# Recognition of an NlpE N-terminal domain by a minibinder

The target is an NlpE N-terminal domain-containing protein from *Usitatibacter palustris*.

Target sequence: MAFVTPFALAKAPADLEPLILGGFLCKENCFDEEYSFAKDDGERLFNTYTHSRPSISRARWTLEGDRLKVYEDDGKALRYDFRVVRATAKRLVLQQVDSNEPPVVLDRIVEKKKAAPAKQ

Starting binder: NLNKKYSKKLLKLMILLSKEFKKLGIKLSDEKAAPIAKEIKFIAALLENGSSKRAIKNLIMYMSEEYGMTEEEAFEIIQEILEEIQ

Folding the sequences together gives this model.
Amino acid sequence: MAFVTPFALAKAPADLEPLILGGFLCKENCFDEEYSFAKDDGERLFNTYTHSRPSISRARWTLEGDRLKVYEDDGKALRYDFRVVRATAKRLVLQQVDSNEPPVVLDRIVEKKKAAPAKQ
Amino acid sequence: NLNKKYSKKLLKLMILLSKEFKKLGIKLSDEKAAPIAKEIKFIAALLENGSSKRAIKNLIMYMSEEYGMTEEEAFEIIQEILEEIQ
């Protein structure tokens, strides 16, 4: 009997989705400055944001155990294939599957005021 | 009406977006309204999980650059749509 992740499967795979949802600031080895995961009308949606070039585009994500995949909006072209190495209330660590690249490290953004931002 | 590829909730937001854009003299087709409406729904969903500020800023910049409105005008439109969602 063999497990997929030999020693880095910390923080249990059971209920990762609540820890995936939200917005995150890039701390290390990211493709963009912020990552955002949301669920809207049953759809799992993903965007990233950068300082230098605004765009609106959508990607979709799936989560099976600790395997987090991000697809282009068509739901077919795989953009990222991650294993969730760590997920806590403050941090999300994603390792590209079958890659020697260092893991993406993300810190959860928590806004104190829950209401829509009145003044930005 | 438009068709089945846009949900009832999304269609309502697209209509409101087109109305707001028209106040600025900008005709917004359904094809172009849909991705903006979807992004605002995404922002609303992010508010439930603690952060939407960068997504809002990104959309403001996109609307300003793509359609030539001021950042203040873009922000006001986004707020109108967010209030409709919430």
């Amino acid at each position: 009997m063999a497990f997929v992740t030999p020693f880095a499967l910390a923080k249990a795979p059971a209920d990762l989705e609540p820890l995936i949802l939200g917005g995150f600031l890039c701390k290390e080895n990211c493709f963009d400055e912020e990552y955002s995961f949301a669920k809207d009308d049953g759809e799992r949606l993903f965007n990233t944001y950068t300082h230098s070039r605004p765009s609106i585009s959508r990607a979709r994500w799936t989560l099976e155990g600790d395997r987090l995949k991000v697809y282009e909006d068509d739901g077919k072209a795989l953009r990222y294939d991650f294993r969730v190495v760590r997920a806590t209330a403050k941090r999300l660590v994603l390792q590209q599957v079958d890659s020697n690249e260092p893991p993406v490290v993300l810190d959860r953004i928590v806004e104190k005021k829950k209401a829509a931002p009145a003044k930005q | 009406n438009l068709n089945k590829k846009y949900s009832k909730k999304l269609l309502k937001l697209m209509i409101l977006l087109s109305k707001e854009f028209k106040k600025l003299g900008i005709k917004l087709s359904d094809e172009k309204a849909a991705p903006i409406a979807k992004e605002i729904k995404f922002i609303a969903a992010l508010l439930e999980n603690g952060s939407s500020k960068r997504a809002i800023k990104n959309l403001i910049m996109y609307m300003s650059e793509e359609y030539g409105m001021t950042e203040e005008e873009a922000f006001e439109i986004i707020q109108e749509i967010l209030e409709e969602i919430q």

Every structure and binding outcome described here is a computed prediction, not a measurement.

## Helices 2 and 3 and the loop between them

The K38Q/A45W/R54K mutant's predicted grip on the target is far looser than the starting design's. The binder's W45 reaches across target L21, G22, F37, A38 and D40, which alanine at most brushes. However, lysine at binder position 54 loses arginine's salt bridges to target E33 and E34. Either the lost bridges or the added bulk could be responsible.

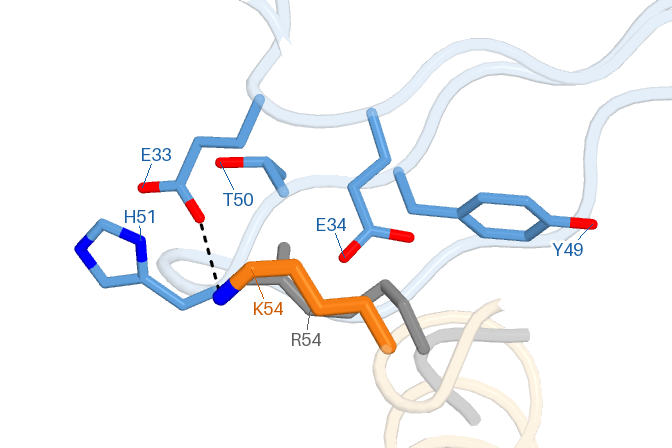
R54K near target E33, E34 and Y49, with the old side chain gray, the new one orange and target residues blue. The close-ups each come from a single predicted structure, whose polar contacts are dashed; a bond that most other predictions lack is treated as absent in the text.

Modeling suggests that with L47E/S51T the binder retains its affinity, and the starting design remains the running best. Binder T51 trades serine's contacts with target I109 and E111 for a hydrogen bond to the backbone of target G23, while binder E47 gains a backbone hydrogen bond with target K113. The gains and losses may cancel.

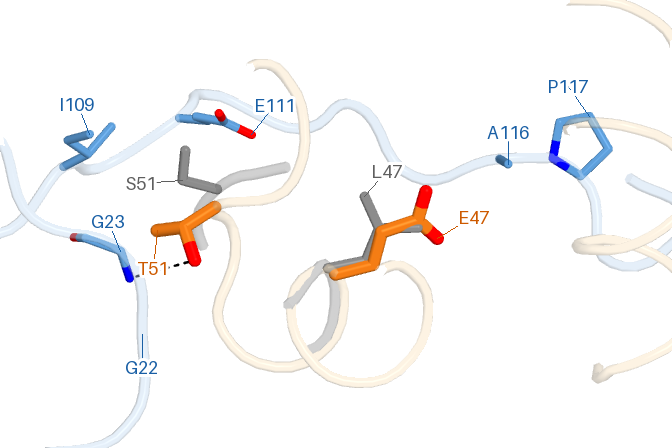
S51T and L47E near target G23, I109 and E111.

For K41F/A55S/Q79E, the model expects binding to fall steeply. The mutant cannot be placed reliably, so its contacts are unknown. Phenylalanine cannot replace the salt bridges from binder K41 to target D40 and D41, which is one plausible cause.

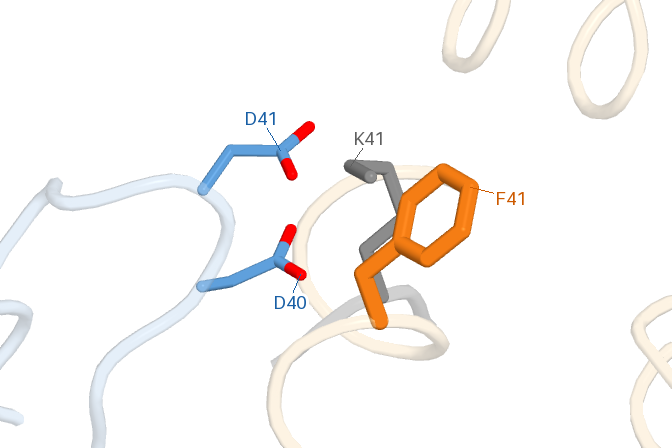
K41F beside target D40 and D41.

As for G50S/A55M/Y62T, the binder is predicted to end up binding far worse, with no dependable docking. In the running best, binder A55 rests on target Y49, and binder Y62 on target S55 and I56. Methionine may crowd the first site, and threonine may fall short of the second.

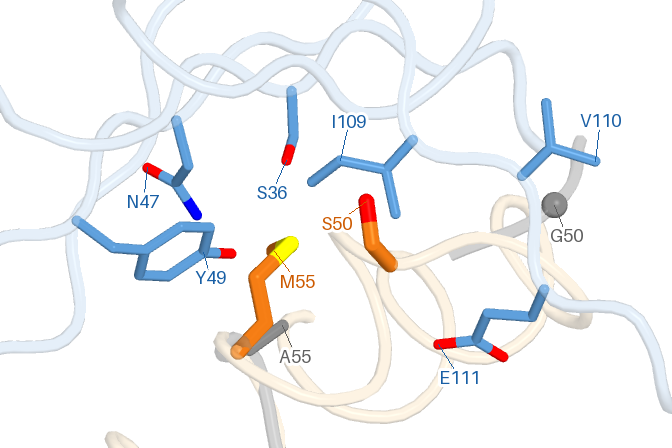
G50S and A55M, laid onto the earlier design's pose, near target Y49, I109 and E111.

K38R/L46K: a much worse binder in the prediction, with no settled placement. The first swap conserves charge, so suspicion falls on the second. Binder L46 lies against target G22 and S36, where lysine might be buried without a charged partner.

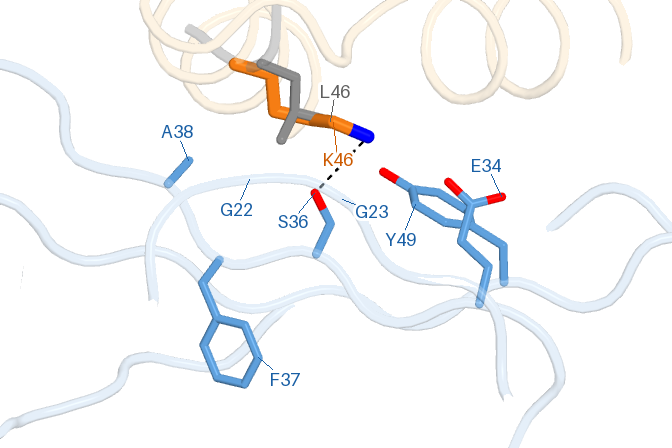
L46K near target G22, S36 and A38.

The E39R/A45I/S51T mutant's computed grip is far looser, and its position on the target is uncertain. Binder E39 hydrogen-bonds to target Y49 and touches I56, a site that may not suit arginine. Isoleucine, like the earlier tryptophan, also enlarges binder position 45. S51T has appeared without net harm and seems the least likely cause.

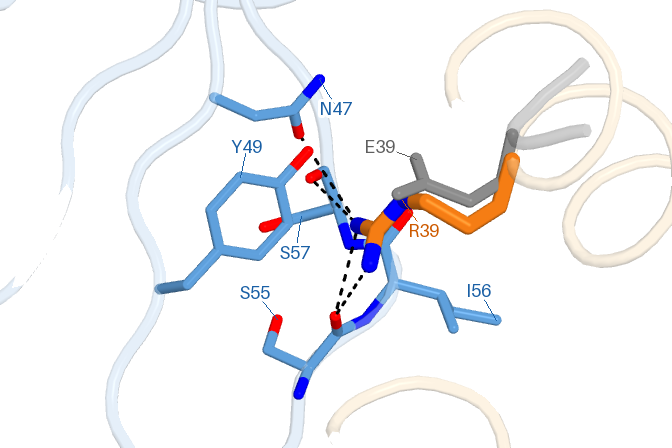
E39R near target N47, Y49 and I56.

## The surface around target N47, I56 and R58

Modeling suggests that with E39Y/K53Q the binder gains affinity, and this mutant becomes the running best. Binder Y39 hydrogen-bonds to target N47 instead of Y49 and lies against I56 and R58. Binder Q53 keeps lysine's contacts with target E111. The ring's broader packing is therefore the likelier source of the gain, though neither swap is tested alone.

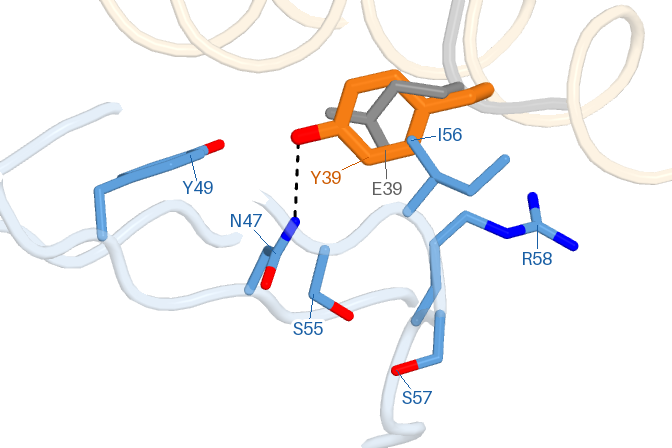
E39Y among target N47, I56 and R58.

For K41H/F42Y, the model expects binding to fall. Binder Y42 adds hydrogen bonds to target S36, N47 and Y49, but binder Y39 loses its own to N47. Binder H41 offers target D40 a hydrogen bond in place of salt bridges to D40 and D41. The new bonds may not repay the lost charge pairing and the cost of stripping water from a hydroxyl.

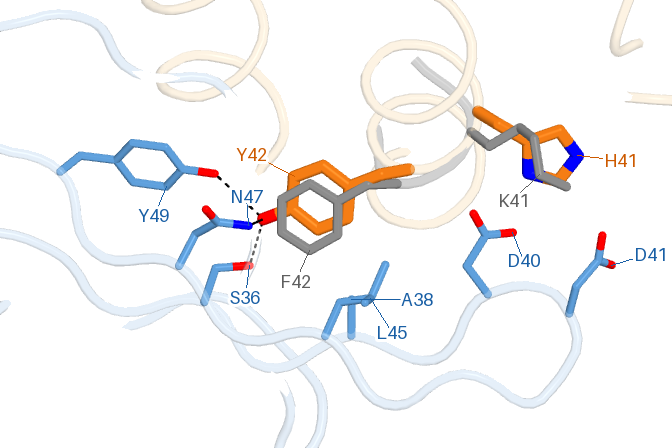
F42Y and K41H near target S36, D40, D41, N47 and Y49.

As for Y39F/K41R/M61F, the binder is expected to bind about as well as the running best, which stays unchanged. Binder F39 still meets target I56 and R58, suggesting that the ring matters more than the hydroxyl. Binder R41 keeps a salt bridge to target D40, and binder F61 takes over methionine's contact with target P54.

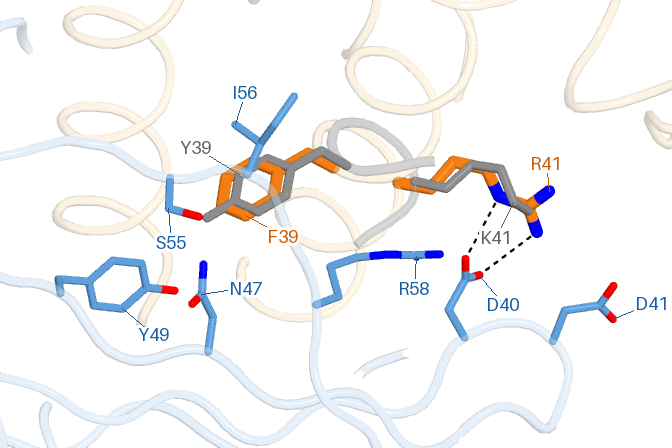
Y39F and K41R near target D40, D41, I56 and R58.

K38E/A55F: a far worse binder, by prediction. Binder E38 forms salt bridges with target R58 and R60, yet the binder shifts, and its Y39 and F42 lose touch with R58. Binder F55 meets target S36, whereas alanine meets Y49. The large ring may displace the binder and outweigh the improved charge pairing.

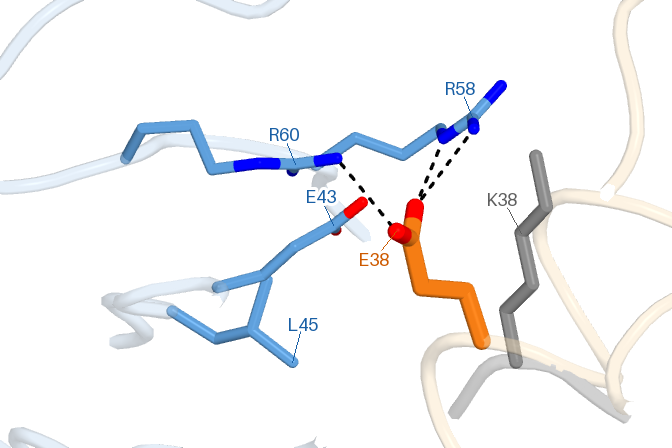
K38E near target E43, L45, R58 and R60.

The N58T/Y62V mutant's modeled grip is much looser, and no trustworthy complex emerges. In the running best, binder N58 touches target Y49 and hydrogen-bonds to the S55 backbone, while binder Y62 covers target P54 and I56. The shorter, beta-branched replacements probably reach less well and may also weaken helix 3.

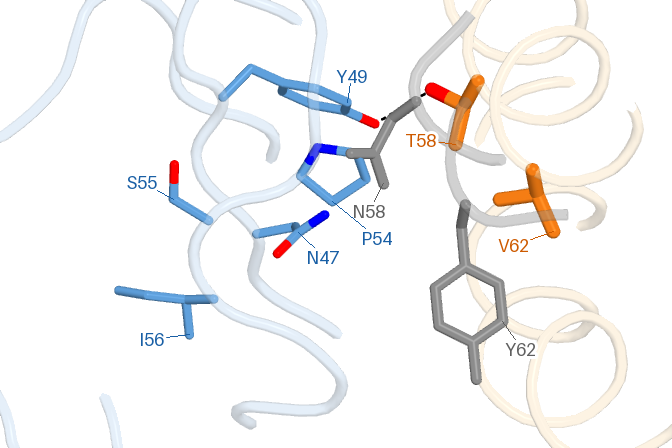
N58T and Y62V near target Y49, P54, S55 and I56.

## The edge formed by target L21, G22, D40 and D41

Modeling suggests that P35K/N49L gains affinity, and both swaps join the running best. Binder L49 contacts target L21 as well as G22, a nonpolar patch that plausibly suits leucine better than asparagine. Binder K35 settles against target I56, which proline only grazes. Either swap could contribute.

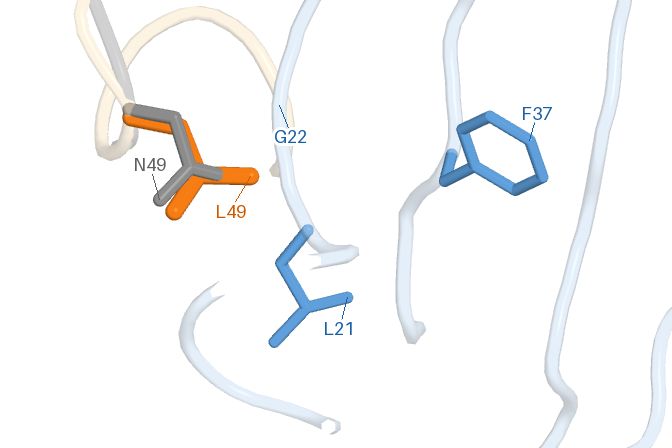
N49L near target L21, G22 and F37.

For L10E/K41R/E65Y, the model expects binding to rise, and all three swaps are carried forward. Their own contacts do not explain the gain: binder R41 preserves the bridges to target D40 and D41, position 10 has no stable target contact, and Y65 loses glutamate's contact with target P54. New salt bridges elsewhere may help, from binder K35 to target D73 and from binder K38 to target E43.

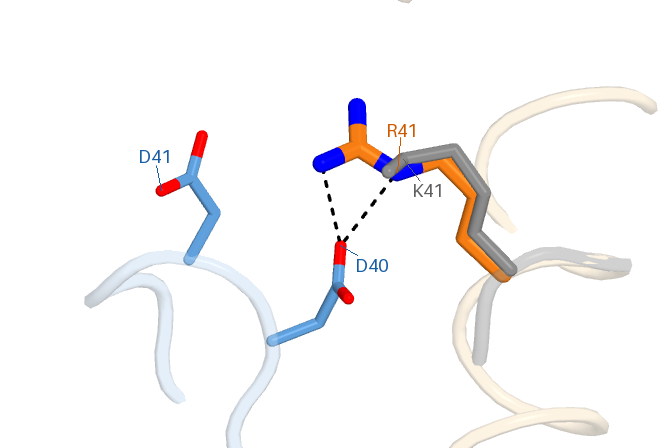
K41R beside target D40 and D41.

As for F42T/G50Y, predicted binding ends up far worse. Binder F42 spans target S36, A38, L45, F46 and N47, whereas threonine keeps only L45 and adds a hydrogen bond to target R58. Binder Y50 reaches target G22, G23, E34 and I109 but loses glycine's backbone pairing with target E111. The binder shifts, perhaps because its central contact shrinks while its loop grows bulkier.

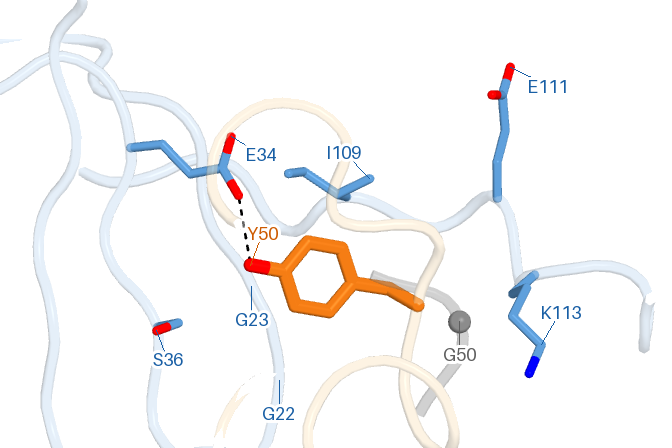
G50Y near target G22, G23, E34, I109 and E111.

## The outer helices and the start of helix 3

K22E/E83K: no appreciable change in predicted binding, and neither swap is kept. Neither binder position holds a lasting target contact before or after. A salt bridge appears between binder E72 and target K119, without evident benefit.

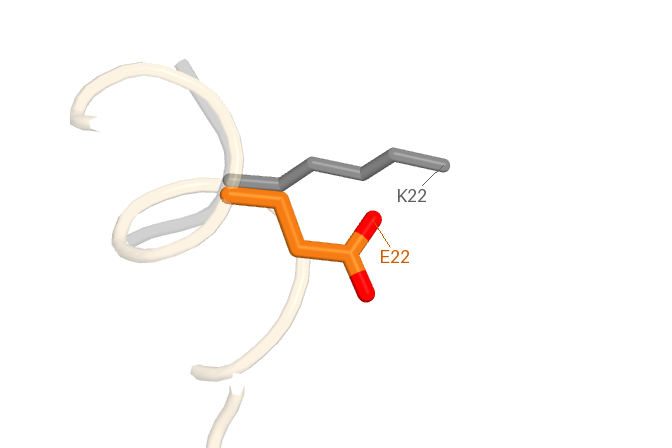
K22E, with no target residue close enough to be drawn.

The A55Q/L59G mutant's predicted grip is far looser. Binder Q55 loses alanine's contact with target Y49, the binder shifts, and its S51 no longer hydrogen-bonds to target G23. Binder L59 scarcely meets the target, but glycine there could destabilize helix 3.

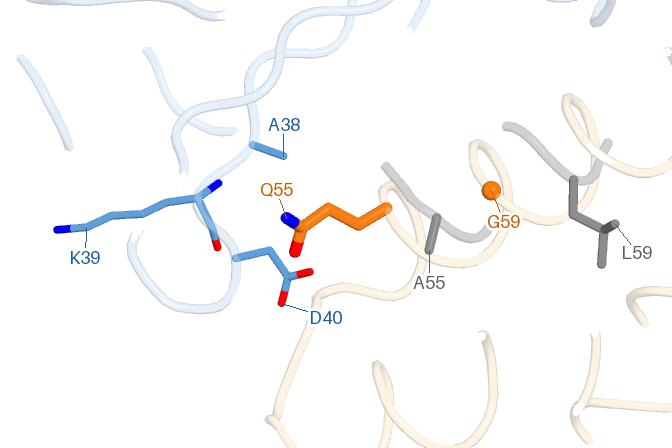
A55Q and L59G, with the old binder laid onto the new pose and target A38, K39 and D40 drawn.

Modeling suggests that with S52G/I56K the binder retains its affinity, so the running best stands. Binder position 52 bonds to target E111 through the backbone, which glycine preserves, and position 56 has no steady target partner as either residue.

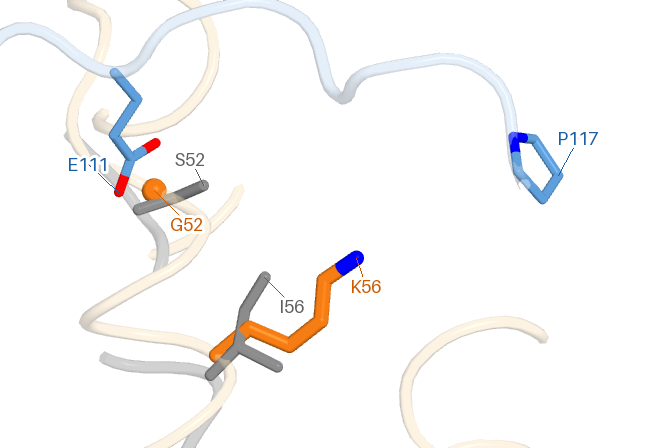
S52G and I56K, with target E111 and P117.

## The interface as a whole

The best design carries L10E/P35K/E39Y/K41R/N49L/K53Q/E65Y. It is predicted to bind far better than the starting design, and its interface is modeled with confidence.

Final binder: NLNKKYSKKELKLMILLSKEFKKLGIKLSDEKAAKIAKYIRFIAALLELGSSQRAIKNLIMYMSYEYGMTEEEAFEIIQEILEEIQ

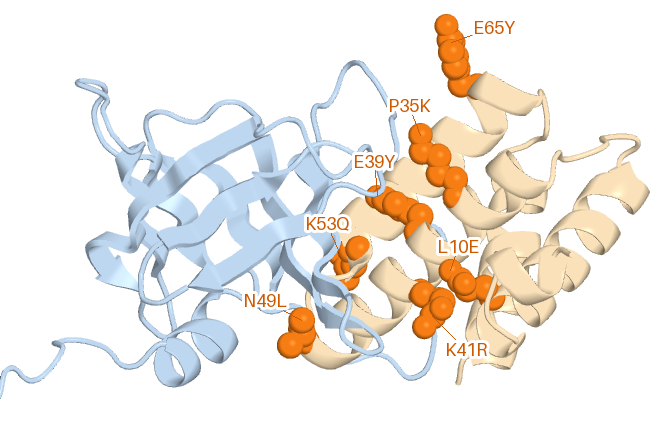
The final complex, with the target pale blue, the binder pale orange and side chains that differ from the start as orange spheres.

Because the swaps come in groups, the preference at any one position is an inference. On binder helix 2, the predictions favor phenylalanine at 42 against the target's strands, an aromatic ring at 39 against target I56, and leucines at 46 and 49 around target G22. Positive side chains border these contacts: lysine or arginine at 41 for target D40 and D41, and lysines at 35 and 38 for target D73 and E43.

In the binder's loop and helix 3, they favor glycine at 50 and backbone hydrogen bonding to target E111, with some latitude in the side chains at 51 to 53. Arginine at 54 pairs with target E33 and E34, alanine at 55 fits against target Y49, asparagine at 58 bonds to the target's S55 backbone, and tyrosine at 62 covers target P54 to I56.

The predictions disfavor mutants that remove the charge at binder position 41, replace F42 or A55, enlarge A45, put lysine at 46, or shorten R54, N58 or Y62. Extra hydrogen bonds or salt bridges do not rescue predicted binding in mutants that disturb these contacts.